Target: UPF0292 protein AF_0905 from Archaeoglobus fulgidus.

Target sequence: MEDYKPFFEAIDELKEKSENGWVVVVEGKKDVRSLRAIGVSGEIVVFTGYASTADTLKDRKVIILTDSDAKGMEIEKGLVEALKTYGKIPDVEIKRKIFSNVRKEISKVEEISAFYEKISGIEL

Starting antibody Fv (heavy chain H: and light chain L:, each numbered sequentially): VH: EVQLVQSGAEVKKPGSSVKVSCKASGGTFSDYAISWVRQAPGQGLEWMGRIIPIFGTANYAQKFQGRVTITADESTSTAYMELSSLRSEDTAVYYCARESYYRSSGYYFDYWGQGTLVTVSS VL: NFMLTQPHSVSESPGKTVTISCTRSSGSIASNYVQWYQQRPGSAPTTVIYEDNQRPSGVPDRFSGSIDSSSNSASLTISGLKTEDEADYYCQSYDSSTYHWVFGGGTKLTVL

A model of the two together, with the target as the first chain:
């Protein structure tokens, strides 16, 4: 529990921002299901391409929550650059906080719900 | 509806260069990465490199580093692959392929161009 | 980069089941999704499996994919073999350390 305190705090921050109108961008439908299972209640958008996703989100507050692997970082970078053309700075720090202490155990957003259940003892 | 149309077959001499085009239609070009894959006669598929057009930069397989240049022109929805210092071993069919993130498609090469035969002979 | 090793060829009779293996040389096969492509002579490849075990629309359910972490391999299984399944098959995965795509060497499936 104590070794995972930053992970739980990052999840709470994600849930709070989601409840307050921030849109979470993920890579796929399994990621949406994982985040719903841990209580993310706001809007979640699946990445469909850099320009199309940025255009959809140009008037929104955005959290980028792609996988913590090479491909997920590549998508994040590209989406950050695309959103800059609309003067938007998305939150990329919640992803860092979620994965920073658990990268040896998980790297994909779809893994979050099962990992949360494992380390908290709460059946989801 | 998504279509990748490549330029026609080419015959080249050793030491020269070839530039193959791949025009995308039926989608938003800047949403996707474009990979280039070659296949020598009777041989397997070999990944050469890719470009993400919104970055404007490419990365290349180590084997082709220094000889391949991949570019994109967003205004024409066209990717290009240029291979220099051609040798007879570069005789192959060259494919472009789209890496799709479109909705329920997942992450893979979802559409392929028809292929471009490049023959290198003296 | 790691390598993906496939058998050079496999053959089987119509109606039977064939399995094509794809073994990763270093690092875990489970680190990144595995795709499978079918290529008929003279044609561009088409996808039959993505994300380890998912089928694109239009691919019959007799095509299935699986991962075996203990042997560090992926497998493509084709049941109820038909003569039109005769083709070359390639596995593919992503190398996260280099940001490169890696193809297996390919397997020629003969349906006799």
């Amino acid at each position: 529990m104590e070794d995972y305190k930053p992970f739980f705090e990052a999840i709470d921050e994600l849930k709070e921002k989601s409840e307050n109108g921030w849109v979470v961008v993920v890579e796929g439908k399994k990621d949406v299901r994982s985040l719903r299972a841990i209580g993310v209640s706001g809007e979640i958008v699946v990445f469909t391409g850099y320009a199309s996703t940025a255009d959809t989100l140009k008037d929104r507050k955005v959290i980028i929550l792609t996988d913590s692997d090479a491909k997920g970082m590549e998508i994040e970078k590209g989406l950050v650059e695309a959103l800059k053309t609309y003067g938007k700075i998305p939150d990329v720090e919640i992803k860092r906080k979620i994965f920073s202490n658990v990268r040896k155990e998980i790297s994909k957003v779809e893994e979050i719900s099962a990992f949360y259940e494992k380390i908290s003892g709460i059946e989801l | 509806e998504v279509q990748l149309v490549q330029s026609g077959a080419e015959v080249k001499k050793p030491g020269s260069s070839v530039k193959v085009s791949c025009k995308a239609s039926g989608g938003t070009f800047s949403d996707y990465a474009i990979s280039w894959v070659r296949q020598a006669p009777g041989q397997g598929l070999e990944w050469m490199g890719r470009i993400i057009p919104i970055f404007g930069t490419a990365n290349y397989a180590q084997k082709f580093q220094g000889r391949v240049t991949i570019t994109a022109d967003e205004s024409t929805s066209t990717a290009y692959m240029e291979l220099s210092s051609l040798r007879s071993e570069d005789t192959a069919v060259y494919y472009c392929a789209r890496e799709s993130y479109y909705r329920s498609s997942g992450y893979y090469f979802d559409y392929w161009g028809q292929g471009t035969l490049v023959t290198v002979s003296s | 980069n790691f390598m993906l090793t496939q058998p050079h060829s496999v053959s089987e009779s119509p109606g039977k089941t064939v399995t094509i293996s794809c073994t990763r040389s270093s690092g875990s096969i489970a680190s990144n999704y595995v795709q499978w492509y079918q290529q008929r002579p003279g044609s561009a490849p088409t996808t039959v499996i993505y994300e380890d075990n998912q089928r694109p629309s239009g691919v019959p359910d007799r095509f299935s994919g699986s991962i075996d972490s203990s042997s560090n391999s992926a497998s493509l299984t084709i049941s109820g073999l038909k003569t039109e399944d005769e083709a070359d098959y390639y596995c593919q995965s992503y190398d996260s350390s280099t940001y490169h795509w890696v193809f297996g060497g390919g397997t020629k499936l003969t349906v006799l």

Every structure and every effect on binding here is computed from a model of the interface, not measured.

Variant 1, H:S30→W + H:F55→D in CDR-H1 and CDR-H2, is predicted to be neutral, faring as poorly as the starting design. One swap adds a large aromatic ring, and the other trades a ring for an acid. Neither design has a reliable placement on the target, so there are no contacts to compare. The starting design remains the reference.

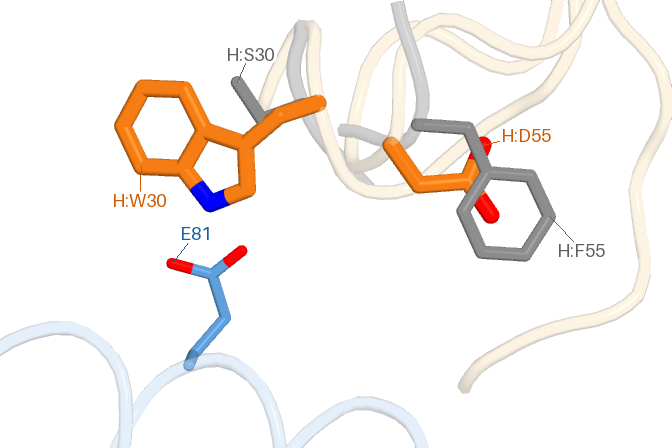
H:S30→W and H:F55→D near target E81, with the old binder overlaid on the new pose, old side chains in gray, new ones in orange and target residues in blue. These views use one predicted model apiece and draw its polar contacts as dashes; a bond that most other predictions lack is treated as absent in the text.

Variant 2 pairs H:D31→L + H:R50→D, again in CDR-H1 and CDR-H2, and the prediction is just as poor. Replacing an acid with a hydrophobic side chain while reversing a positive charge leaves the binding mode unresolved. Both swaps are dropped.

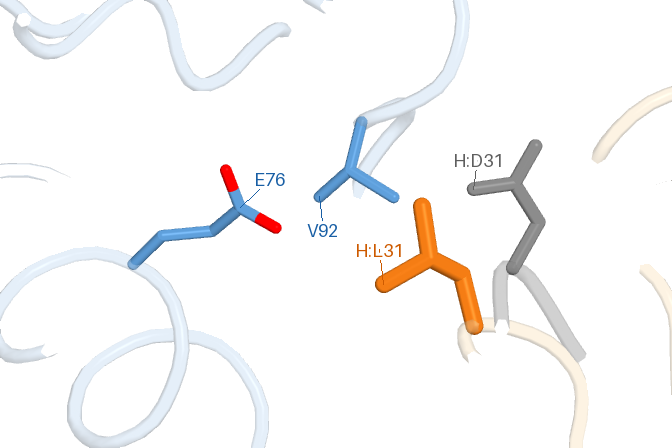
H:D31→L with target E76 and V92, the old binder superimposed on the new pose.

Variant 3, H:T57→D + L:S31→D + L:Q35→K, is predicted to make no difference. Three neutral polar residues become charged, one in CDR-H2 and two in CDR-L1, but the antibody still finds no definite site. The reference is unchanged.

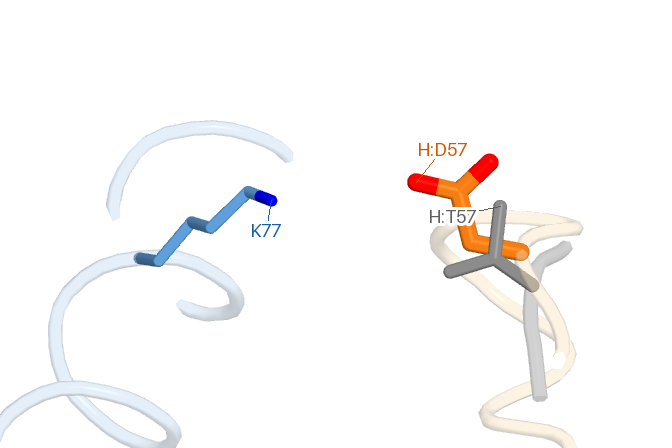
H:T57→D shown with target K77.

Variant 4, H:R50→V + H:G56→D + H:S104→T + L:S31→D, is also predicted to be neutral, though it is carried forward as the new reference. CDR-H2 loses a positive charge and gains an acid, CDR-H3 gains a methyl group, and CDR-L1 gains an acid. This more negative antibody is no more convincingly docked, so none of the swaps can be called a gain at this point.

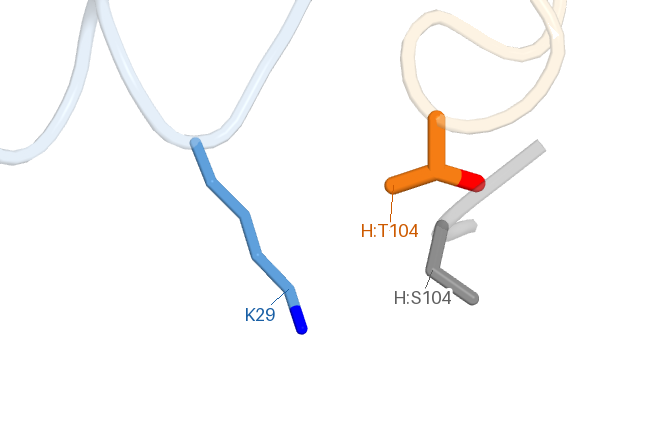
H:S104→T shown with target K29.

In variant 5, the single CDR-H3 swap H:T104→D is predicted to be tolerated, with little change either way. A carboxylate here is not enough to settle the antibody on the target in this background. The reference keeps H:T104.

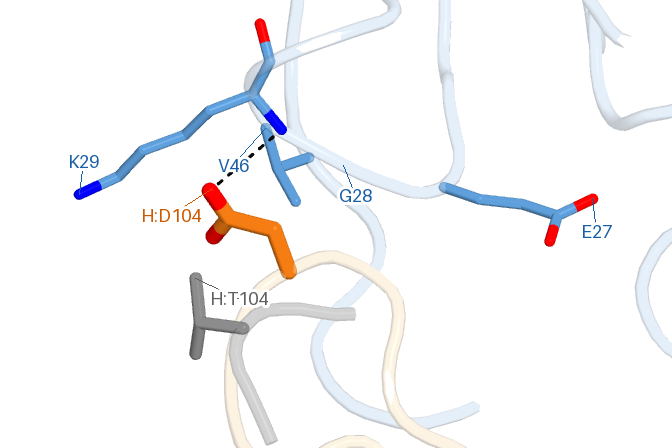
H:T104→D with target E27, G28, K29 and V46.

Variant 6, H:D56→G + H:R103→D, leaves the prediction as poor as before. It restores the flexible glycine in CDR-H2 and reverses a charge in CDR-H3, with no trustworthy contacts before or after. Neither swap is kept.

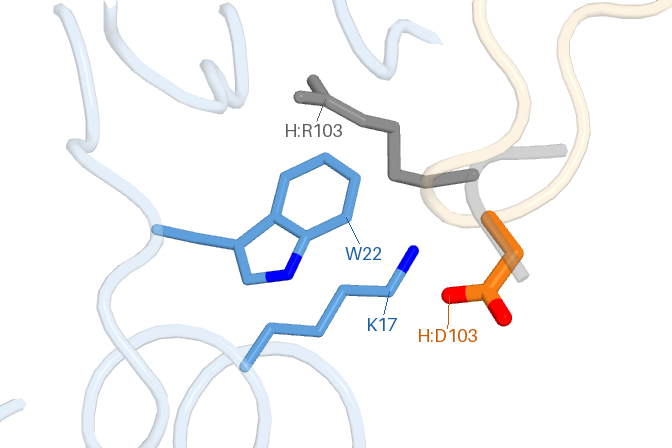
H:R103→D with target K17 and W22, the old binder overlaid on the new pose.

Variant 7, H:V50→R + H:T104→D, is predicted to be advantageous and becomes the reference. A defined pose now appears. The restored H:R50 in CDR-H2 forms a salt bridge with E74 on a target helix, which a short, uncharged valine cannot do. In CDR-H3, H:D104 rests against target K29 and hydrogen-bonds to its backbone.

This design differs from variant 5 only by the arginine, so H:R50 makes the difference in this background, plausibly through the salt bridge. Yet the starting design also has H:R50 and fails to dock clearly. The arginine therefore seems to need one or more of the added acids, H:D56, H:D104 and L:D31.

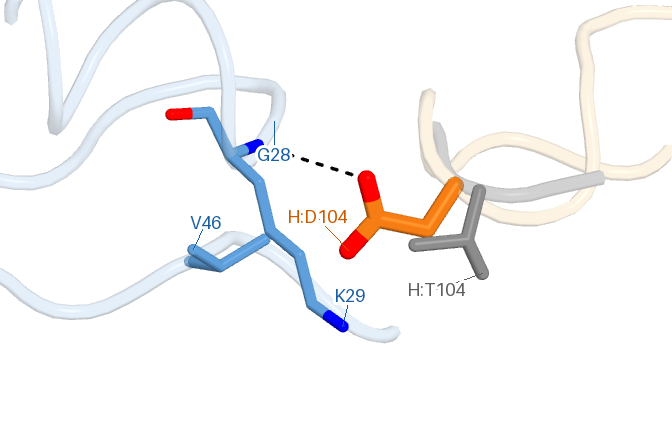
H:T104→D with target G28, K29 and V46.

Variant 8 shrinks a CDR-H3 side chain with H:Y102→V and is predicted to be tolerated. The tyrosine only grazes target E27, F47 and T48, and the valine just brushes T48. Next door, H:Y101 gains contact with target K71 and E74, including a hydrogen bond to E74, while H:D104 loses its packing against target K29. The ring at H:102 appears to contribute little, but removing it brings no clear benefit, and the reference stands.

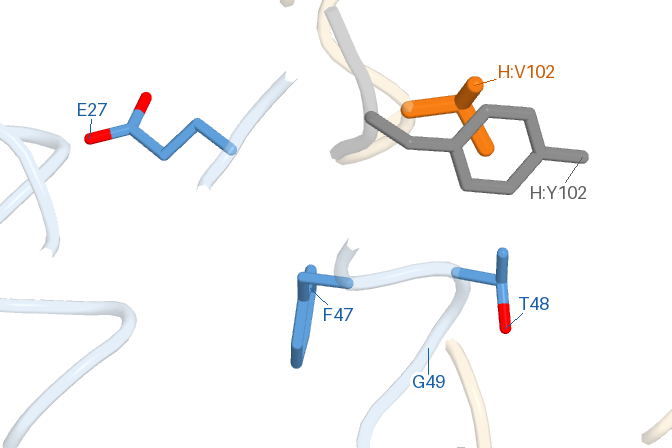
H:Y102→V with target E27, F47, T48 and G49.

For variant 9, H:Y107→W in CDR-H3, the predicted effect is advantageous. The tyrosine lies against target K71 alone, whereas the tryptophan covers A70, K71 and E74, about one turn of the helix. The broader indole probably suits the surface formed by the alanine and the aliphatic stems of the two charged residues. The light chain adjusts as well: L:Y33 gains a hydrogen bond to target K108, and L:Y94 loses one to target E74. This variant becomes the reference.

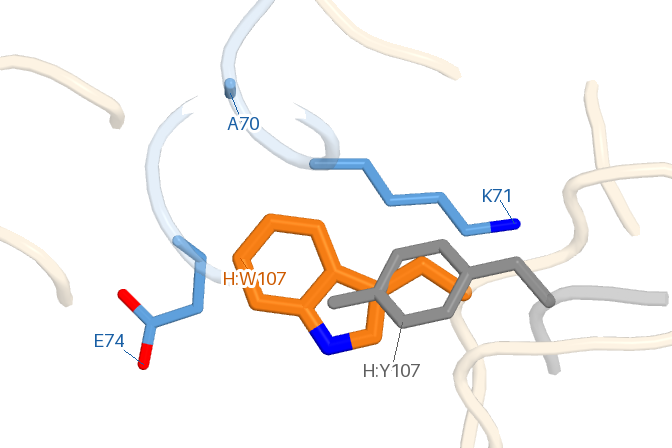
H:Y107→W with target A70, K71 and E74.

Variant 10, H:R103→D + H:W107→Y, is predicted to be severely damaging. In the reference, H:R103 has no lasting contact and H:W107 spans target A70, K71 and E74; after the two CDR-H3 swaps, no dependable pose remains. Losing the indole likely costs something, but variant 7 docks with tyrosine there, so the charge reversal appears to add to the harm in this setting. The pair is rejected.

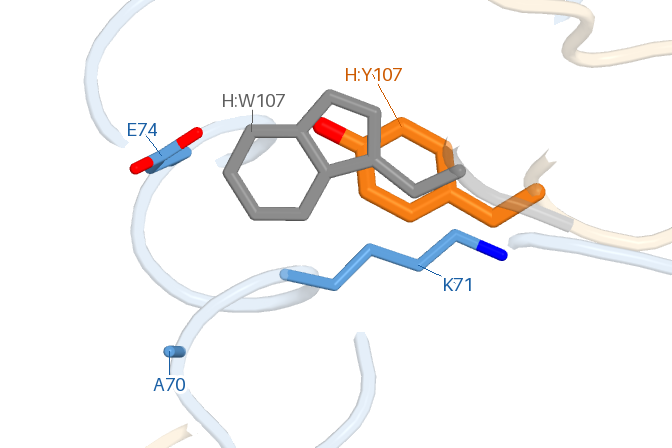
H:W107→Y with target A70, K71 and E74.

Variant 11 alters all three heavy-chain CDRs with H:Y32→K + H:I52→N + H:G106→S, and is predicted to be strongly damaging. Beforehand, H:I52 sits against target Y50, H:Y32 skims target T48 and Y50, and H:G106 lightly meets target K71. Afterwards the placement is uncertain. More polar side chains may spoil the hydrophobic surroundings of target Y50, or serine may strain the loop, but the three effects cannot be separated. The reference holds.

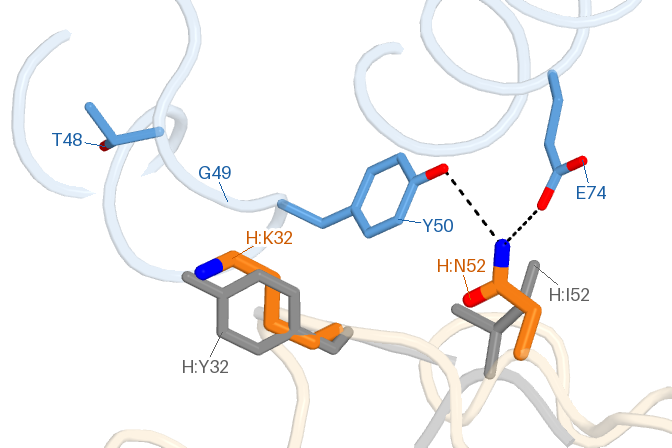
H:Y32→K and H:I52→N with target T48, G49, Y50 and E74.

Variant 12, the CDR-H3 charge reversal H:D104→K, is predicted to be highly damaging and is discarded. H:D104 has no persistent contact in the current reference, so the contacts do not explain why the pose is lost. Because it lies beside target K29 in variant 7, repulsion between the two lysines is one possibility. A change in loop shape is another.

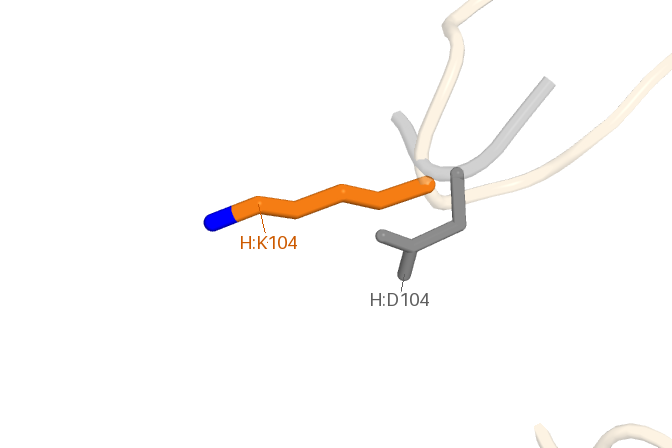
H:D104→K with the old binder superimposed on the new pose and no target residue near enough to draw.

In variant 13, H:S105→R in CDR-H3 is predicted to be tolerated, without a clear gain. The serine makes no consistent contact. The arginine forms salt bridges with target D31, D67 and E110, leans on E110 and adds a backbone hydrogen bond to target K71. H:Y101 also gains a hydrogen bond to target E74.

However, the arginine comes close to the like-charged target K108, H:E99 approaches target E74, and L:Y94 loses contact with target A70. These costs may cancel the new pairings, and salt bridges at a surface often repay little more than the price of shedding water. The reference keeps H:S105.

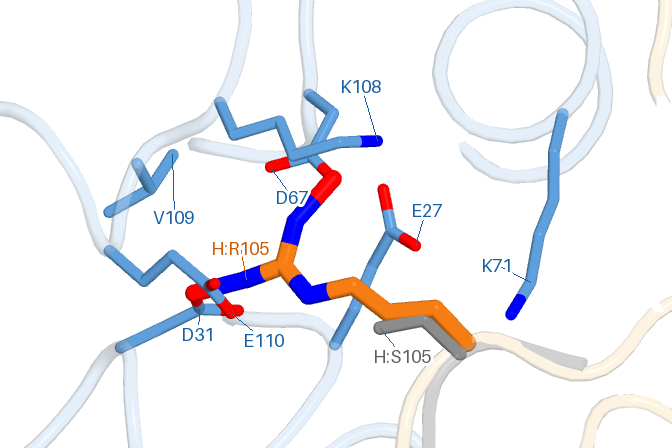
H:S105→R with target D31, D67, K71, K108 and E110.

Variant 14, H:R103→D alone, is predicted to be tolerated and does not displace the reference. Where the arginine has no stable partner, the aspartate nestles against target G28 and K29, with a salt bridge to K29 and a hydrogen bond to its backbone. H:D104 now touches target K30 and bonds to its backbone, and H:F55 reaches target K77. In exchange, H:Y101 loses target Y50 and H:W107 loses target A70, which may offset the gains. Comparison with variant 10 shows that this aspartate is acceptable with H:W107 but not with H:Y107.

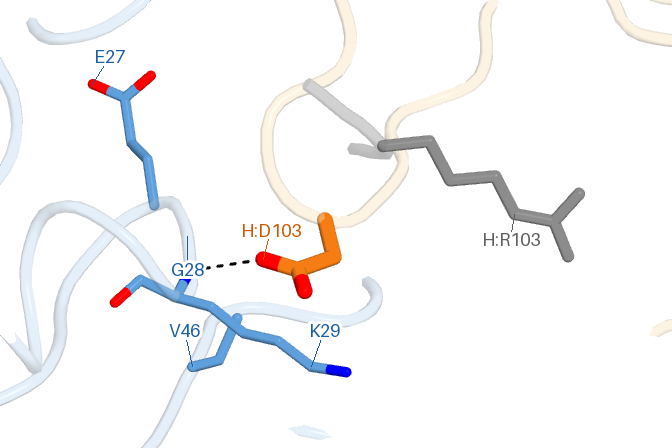
H:R103→D with target E27, G28, K29 and V46.

The best design overall is variant 9, which differs from the start by H:G56→D + H:S104→D + H:Y107→W + L:S31→D. It is predicted to be far better than the starting design, although its modelled interface is still weak.

Final sequence: VH: EVQLVQSGAEVKKPGSSVKVSCKASGGTFSDYAISWVRQAPGQGLEWMGRIIPIFDTANYAQKFQGRVTITADESTSTAYMELSSLRSEDTAVYYCARESYYRDSGWYFDYWGQGTLVTVSS VL: NFMLTQPHSVSESPGKTVTISCTRSSGSIADNYVQWYQQRPGSAPTTVIYEDNQRPSGVPDRFSGSIDSSSNSASLTISGLKTEDEADYYCQSYDSSTYHWVFGGGTKLTVL

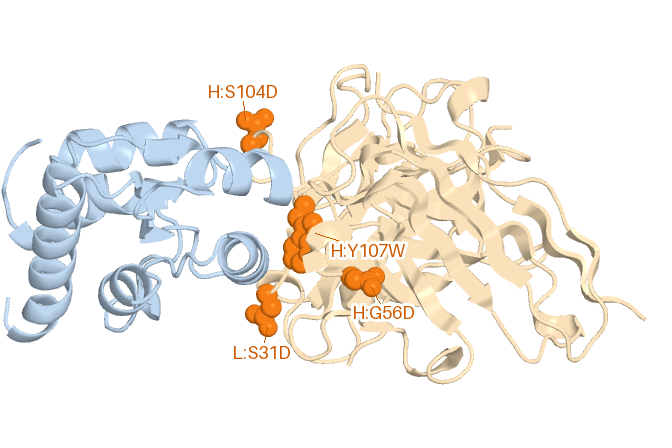
The whole final complex, with the target in pale blue, the binder in pale orange and the side chains that differ from the start as orange spheres.

The predictions favor a binder that covers the target helix from A70 to A82 together with the patch around target Y50. The best-supported choices are a long basic side chain at H:50, where arginine pairs with target E74, and a broad aromatic at H:107, where tryptophan spans target A70, K71 and E74.

Hydrophobic residues supply much of the remaining modelled contact. H:I52, H:I54 and H:Y101 gather around target Y50, with H:I54 also reaching target A51 and A82, and H:Y101 reaching target F47 and I75. H:F55 lies on target G78 and E81, and L:Y94 on target A70. Hydrogen bonds come from H:D31, to target Y50, A51 and S52, and from L:Y33, to target K108. None of these positions is swapped alone, so the case for keeping them rests mainly on the model's contacts.

The predictions also favor keeping aspartate at H:104, and they leave room for valine at H:102 or arginine at H:105. They disfavor lysine at H:104, aspartate at H:103 combined with tyrosine at H:107, and the joint polar substitution of H:Y32, H:I52 and H:G106. Extra salt bridges from CDR-H3 bring no clear predicted gain when packing elsewhere is lost along the way.